The starting design was a 94-residue minibinder that laid two helices against RelE, the toxin of a bacterial addiction module.

Target sequence: MQRQWKVLLYETEAHECPVRSFLAKLDNREHAKTAAWIALLKEHGINLHRPFADLLEEGIHELRMKITGDQIRILYFFCYRDYIILTHSFLKTTDKVPGKEITRAKHYRADFLRRYGENSIRRLGNDII

Starting binder: MSEEEKKREEERERMEKTMSGFIRSTSRELNKVLDNPNLSIEEKKDAVKARADIAADVFEIVEEHTGDVEMVEKYKKINEKEAKKLEKKLKKLM

Predicted starting complex, target first:
């Protein structure tokens, strides 16, 4: 049975959303391209592999995409059987994802899981994109 | 089947699933956009163009990753058929 993935964008307690802030900088065509990349992730979930996605470490994953020629990454993690939580995005300028970005994603994951259990996560809107 | 052949078939299967999943998911989302009466015709045109751009990127990425031009060409043809349906639908709105 194929799992139906639910994609949510991480928000801080102050209701700041790093991914939404990234999306707000895009024009309509770039936004539509980003939505398509996220839809690819939603369709495949844990089964999305290189060259489109990869496990970085300790459950932090990357989604790989190009926007206006730039190498862009969205980091994400899985929780509660069928959720994908997008933590933040950044421009990749080095050969490897910087350790600071992985650490940032782990901090966002810890904050998210502290505030939301499996039952309470259902009160958040589904499929923001 | 040797372990090496098994690994190559698993990689090919993953790439095929990714390309077919892309075609299916983006077609589904674009249909929602085209059916949305609250979106302008210009927004719908932009969405069609964005899907075409992404399709080109996905096929290029898979071809570079695998070197398997014949496999990628199969999915390019499948995508062309789907794209024609979506473009025809867009033209009816214009």
């Amino acid at each position: 049975m194929q799992r139906q993935w639910k994609v949510l964008l991480y928000e801080t307690e102050a209701h700041e959303c790093p991914v939404r802030s990234f999306l707000a900088k895009l024009d309509n065509r770039e936004h539509a391209k980003t939505a398509a990349w996220i839809a690819l992730l939603k369709e495949h979930g844990i089964n999305l592999h290189r060259p489109f996605a990869d496990l970085l470490e300790e459950g932090i994953h990357e989604l790989r995409m190009k926007i206006t020629g730039d190498q862009i990454r969205i980091l994400y993690f899985f929780c509660y059987r069928d959720y994908i939580i997008l933590t933040h995005s950044f421009l990749k300028t080095t050969d490897k994802v910087p350790g600071k970005e992985i650490t940032r994603a782990k901090h966002y994951r810890a904050d998210f899981l502290r505030r939301y259990g499996e039952n309470s996560i259902r009160r958040l809107g589904n499929d923001i994109i | 089947m040797s372990e090496e052949e098994k690994k190559r078939e698993e990689e090919r299967e993953r790439m095929e699933k990714t390309m077919s999943g892309f075609i299916r998911s983006t077609s589904r989302e674009l249909n929602k956009v085209l059916d949305n009466p609250n979106l302008s015709i210009e927004e719908k045109k932009d969405a069609v163009k964005a899907r075409a751009d992404i399709a080109a990127d996905v096929f290029e990425i898979v071809e570079e990753h695998t070197g398997d031009v014949e496999m990628v060409e199969k999915y390019k043809k499948i995508n062309e058929k789907e794209a024609k349906k979506l473009e025809k639908k867009l033209k009816k709105l214009m």

The binder's first helix made salt bridges from Arg24 and Arg28 to target Glu43. Its second set Asp53 and Asp57 against target Arg29 and Lys33, while Ile54, Val58, Ile61 and Val62 covered a hydrophobic patch around target Trp37, Pro51 and Phe52. All structures and outcomes here were computed, not measured in an assay.

The first variant, p.His65Val, changed a binder histidine resting on target Pro51. In the model, it appeared to bind no better or worse than the start, which remained the working design. Valine kept the proline contact, suggesting that the histidine ring was dispensable.

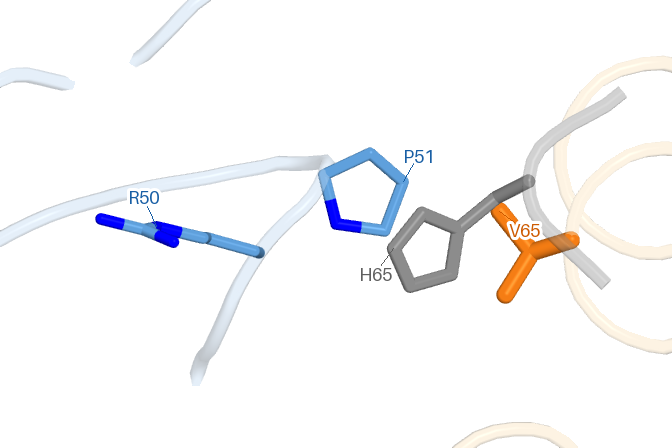
The p.His65Val mutation near target Arg50 and Pro51, with the old side chain gray, the new one orange and target residues blue. These views use one predicted model apiece and draw its polar contacts as dashes; the description keeps to bonds found in a majority of the models.

Earlier in the second helix, p.Asp46Val replaced an aspartate that grazed target Asn28 and Arg29. Predicted affinity was essentially unchanged. Valine sat more closely against both residues, but these polar neighbors probably offered a hydrophobic group little reward.

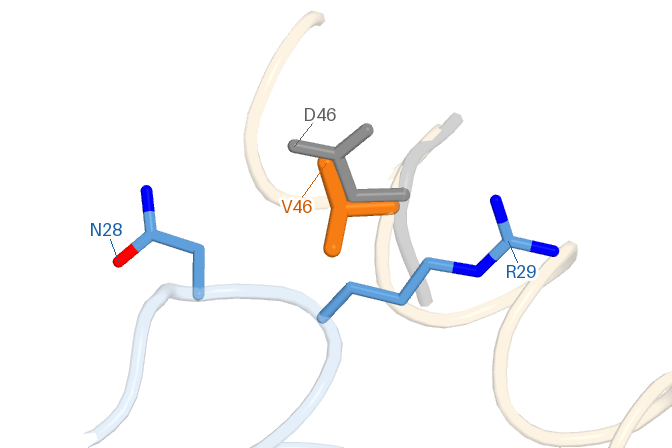
p.Asp46Val beside target Asn28 and Arg29.

On the first helix, p.Lys17Leu altered a lysine that only brushed target His44. The variant was predicted to bind about as well. Leucine remained just as peripheral, likely too distant to matter.

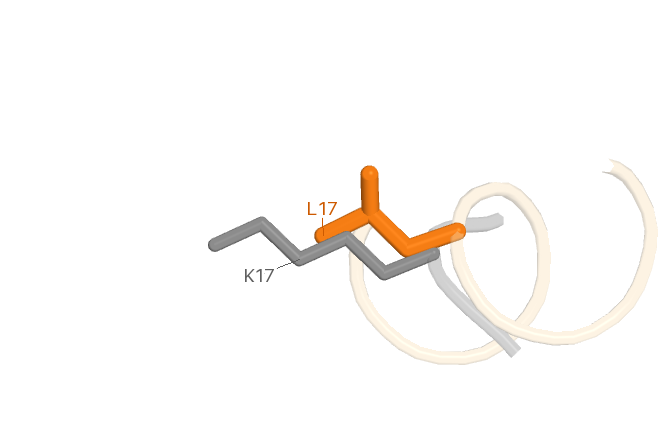
p.Lys17Leu, with no target residue near enough to draw.

The p.Gly21Glu mutation added a side chain where glycine had scarcely met target Glu43 and His44. Modelled binding paralleled the working design's. Glutamate lay against His44 and hydrogen-bonded to it, but binder Arg24 and Ser25 lost their contacts with target Glu43, perhaps cancelling the benefit.

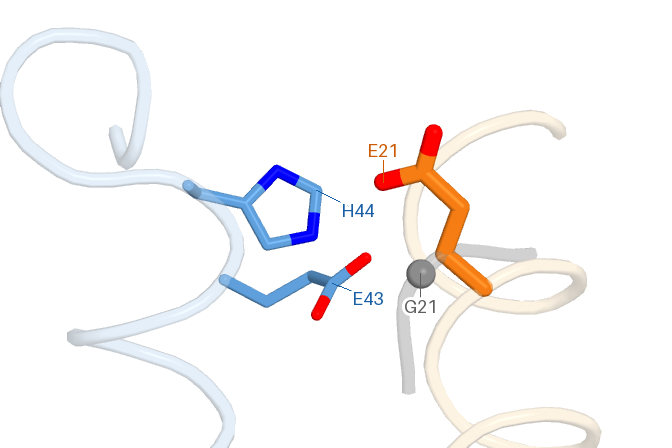
p.Gly21Glu with target Glu43 and His44.

One turn along, p.Ser25Ala removed the hydroxyl from a serine lying against target Glu43. In the model, this left the binder far better at binding. Alanine touched target Ala39 as well as Glu43, and binder Thr26 reached target Ala36. Alanine favors helices and has no hydroxyl to bury, which may have let the surfaces settle together. This variant became the working design.

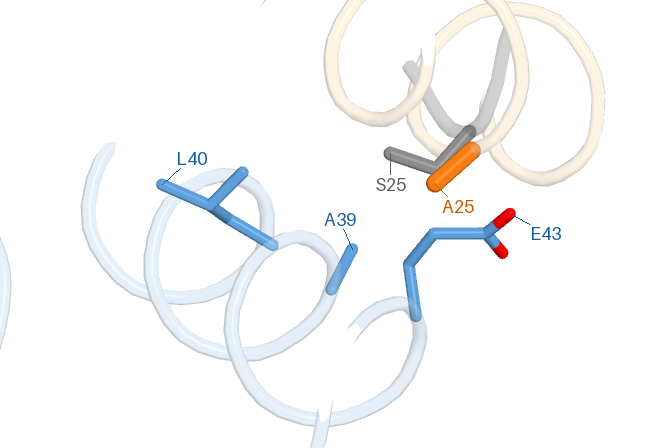
p.Ser25Ala among target Ala39, Leu40 and Glu43.

Next, p.Ile61Lys replaced an isoleucine that now leaned on target Pro51 and Phe52. Computed affinity hardly moved. Lysine kept both contacts and reached target Trp37, its flexible hydrocarbon stem plausibly standing in for isoleucine.

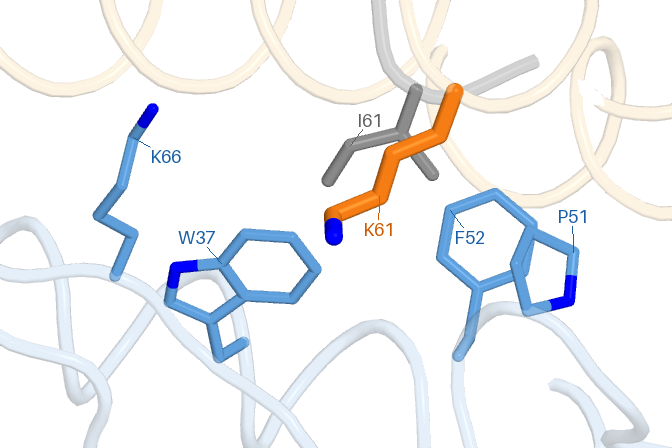
p.Ile61Lys with target Trp37, Pro51, Phe52 and Lys66.

The neighboring p.Val62Glu put a charge where valine met target Phe52. This variant was expected to bind about as well as the working design. Glutamate still touched the ring, while binder Glu60 gained a salt bridge to target Lys66 and binder Met15 left target Pro51, possibly an even trade.

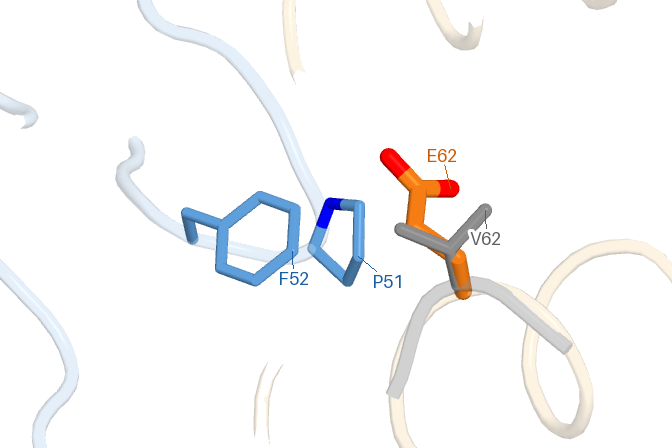
p.Val62Glu beside target Pro51 and Phe52.

With p.Ile61Phe, an aromatic ring replaced the isoleucine over target Pro51 and Phe52. Predicted binding fell far below the working design's. Phenylalanine kept both partners and binder Met15 gained target Phe52, but farther away binder Lys49 lost target Arg29, and binder Ala50 lost target Ala32 and Lys33. A rigid ring, unlike pliable lysine, may have levered the helix away.

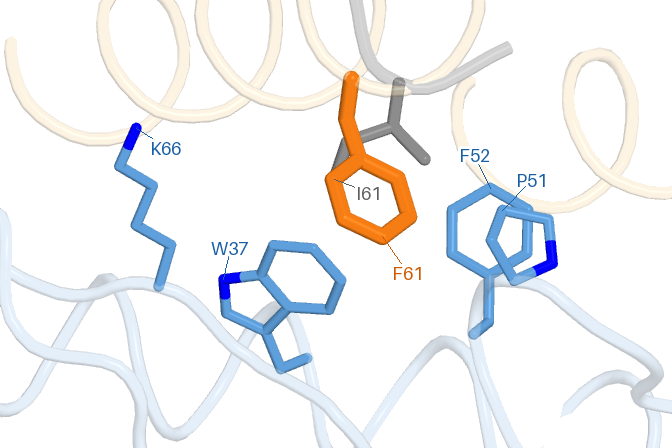
p.Ile61Phe with target Trp37, Pro51, Phe52 and Lys66.

The p.Lys49Ala mutation shortened a lysine that lay against target Arg29, one positive charge close to another. In the model, the binder appeared to bind better. Alanine still touched the arginine, so relief of charge repulsion was the likely reason. The mutation joined p.Ser25Ala in the working design.

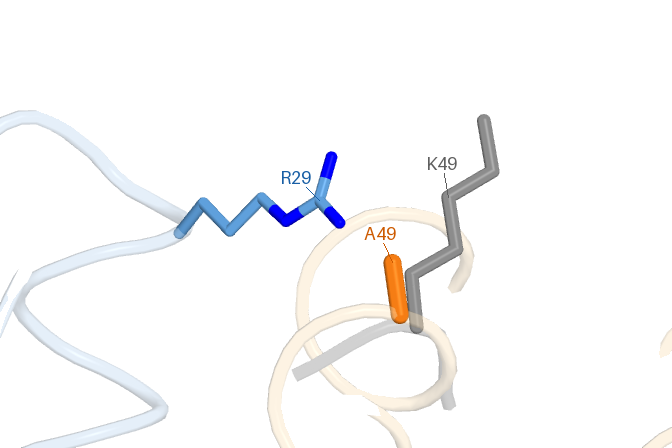
p.Lys49Ala facing target Arg29.

Back on the first helix, p.Gly21His replaced the glycine at the fringe of target Glu43 and His44. The result was a large loss of predicted affinity. Histidine pressed against both, and binder Met15 and Ile61 gained target Phe52 and Trp37, respectively. However, binder Arg24 lost its salt bridge to target Glu43, and binder Thr26 left target Ala36. Glutamate here had broken the same bridge without penalty in the starting design, so the trouble may have been fitting a ring between closely seated helices.

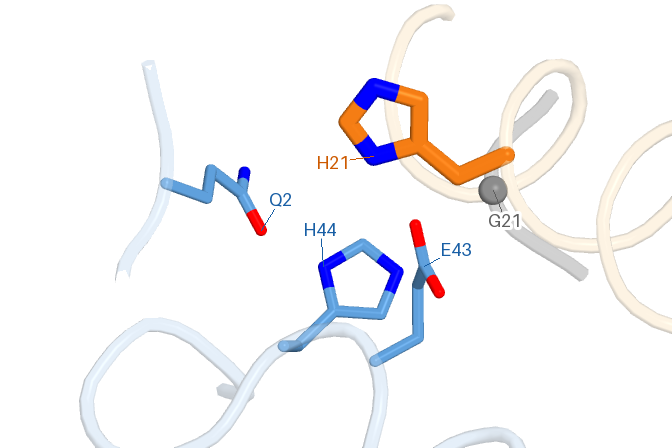
p.Gly21His with target Gln2, Glu43 and His44.

The p.Ile54Val mutation trimmed one carbon from an isoleucine nestled against target Lys33, Ala36 and Trp37. The variant was predicted to bind far better. Valine retained those partners, and binder Asp57 now met target Trp37, suggesting that the smaller side chain let the helix sit more snugly. This mutation was carried into the working design.

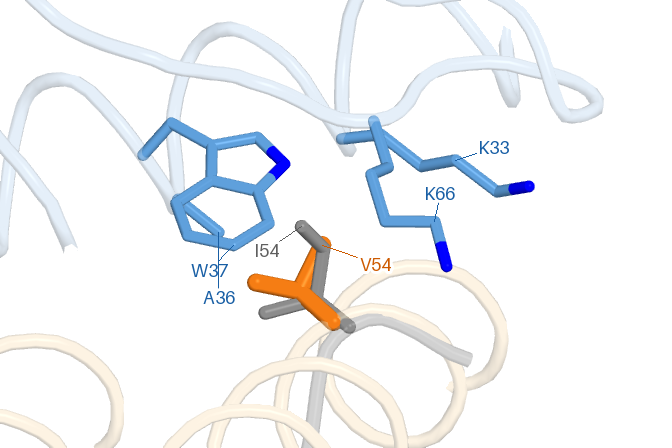
p.Ile54Val among target Lys33, Ala36, Trp37 and Lys66.

At the same site, p.Val54Tyr exchanged that valine, on target Lys33, Ala36 and Trp37, for tyrosine. Modelled binding lagged far behind the working design's. Tyrosine touched the same residues, but its neighbors rearranged. The salt bridge to target Lys33 passed from binder Asp53 to Asp57, which left target Trp37, and binder Ile61 traded target Phe52 for Trp37. The site probably lacked room for the ring.

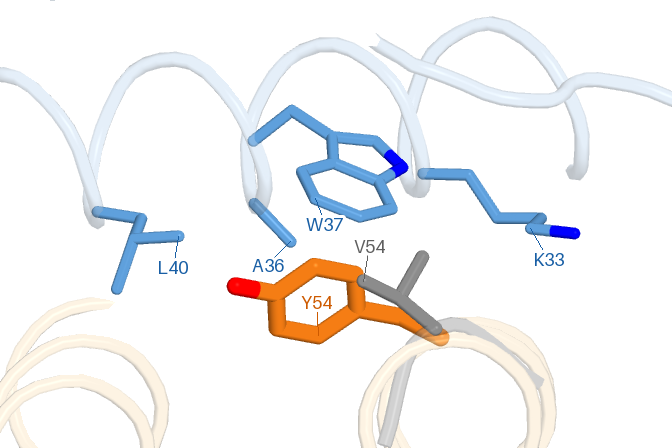
p.Val54Tyr among target Lys33, Ala36, Trp37 and Leu40.

The p.Glu43Gln mutation neutralized the binder's own Glu43, which only skimmed target Asn28. In the model, binding appeared neither stronger nor weaker. Glutamine made equally faint contact, so charge at this edge seemed unimportant.

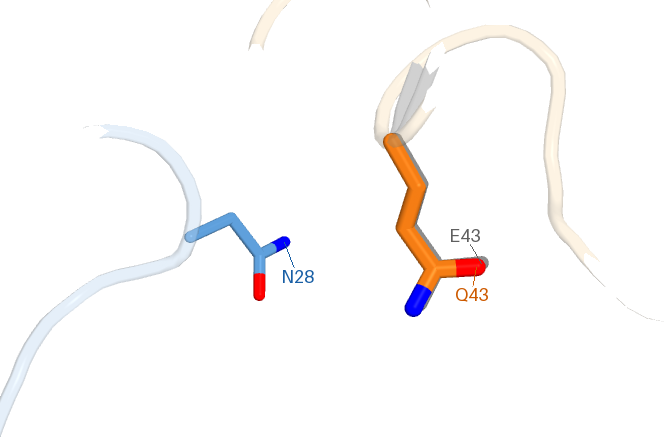
Binder mutation p.Glu43Gln near target Asn28.

With p.Ala49Glu, an acid replaced the alanine touching target Arg29. Predicted affinity stayed about level, and alanine was retained. Glutamate kept the contact and added a salt bridge, but the cost of shedding water and fixing a flexible side chain may have offset the attraction.

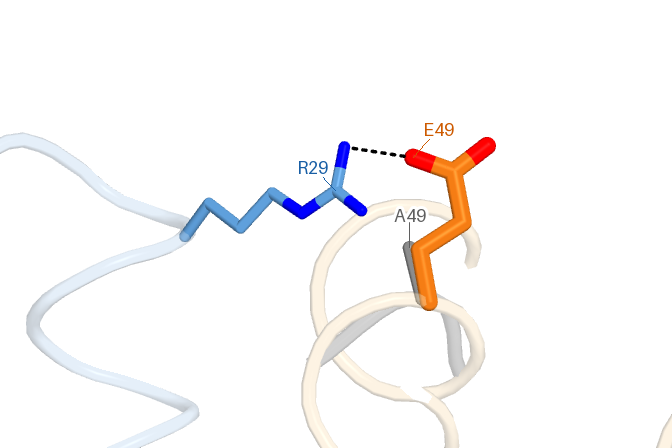
p.Ala49Glu facing target Arg29.

The p.Val58Phe mutation enlarged a valine lying on target Trp37 and Phe52. The variant was predicted to bind about as well. Phenylalanine additionally reached target Leu40, and binder His65 met target Arg50, while binder Met15 and Asp57 lost target Pro51 and Trp37, respectively. The gains and losses may have balanced.

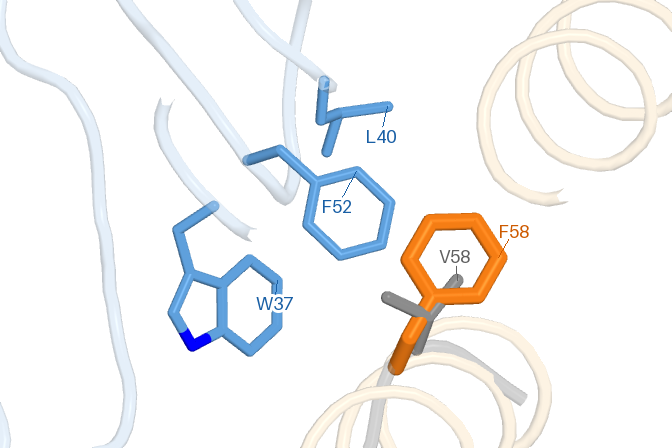
p.Val58Phe with target Trp37, Leu40 and Phe52.

On the first helix, p.Arg14Val replaced an arginine by now in only glancing contact with target His49. Computed binding roughly matched the working design's. Valine hardly reached the histidine either, consistent with a position that contributed little.

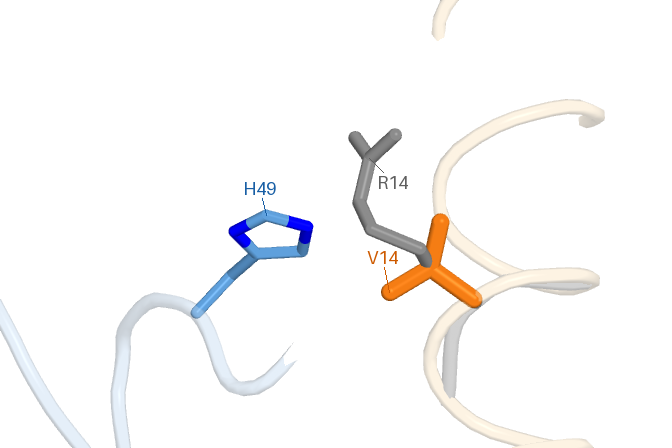
p.Arg14Val near target His49.

The best design overall combined p.Ser25Ala, p.Lys49Ala and p.Ile54Val. It was predicted to bind far better than the start, with a confidently modelled interface.

Final binder: MSEEEKKREEERERMEKTMSGFIRATSRELNKVLDNPNLSIEEKKDAVAARADVAADVFEIVEEHTGDVEMVEKYKKINEKEAKKLEKKLKKLM

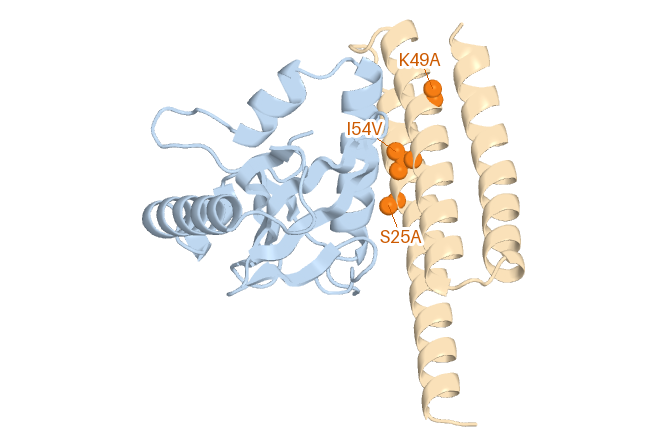
The whole final complex, with the target pale blue, the binder pale orange and the side chains that differ from the start as orange spheres.

Against RelE, the predictions favored small nonpolar side chains where the helices met closely: alanine at binder position 25, against target Ala39 and Glu43, and valine at 54, against target Lys33, Ala36 and Trp37. Binder Phe22, Val58, Ile61 and Val62 supplied hydrophobic cover across target Trp37, Leu40, Pro51 and Phe52. Complementary charges flanked this core, with binder Arg24 and Arg28 on target Glu43, and binder Asp53 on target Arg29 and Lys33. At binder position 49, alanine and glutamate served about equally.

The predictions argued against lysine beside target Arg29 and against the rings tried at binder positions 21, 54 and 61, although position 58 tolerated one. Changes at the rim made little difference, and an added hydrogen bond or salt bridge did not guarantee stronger predicted binding. The model appeared to prefer a close fit, free of crowding and charge repulsion.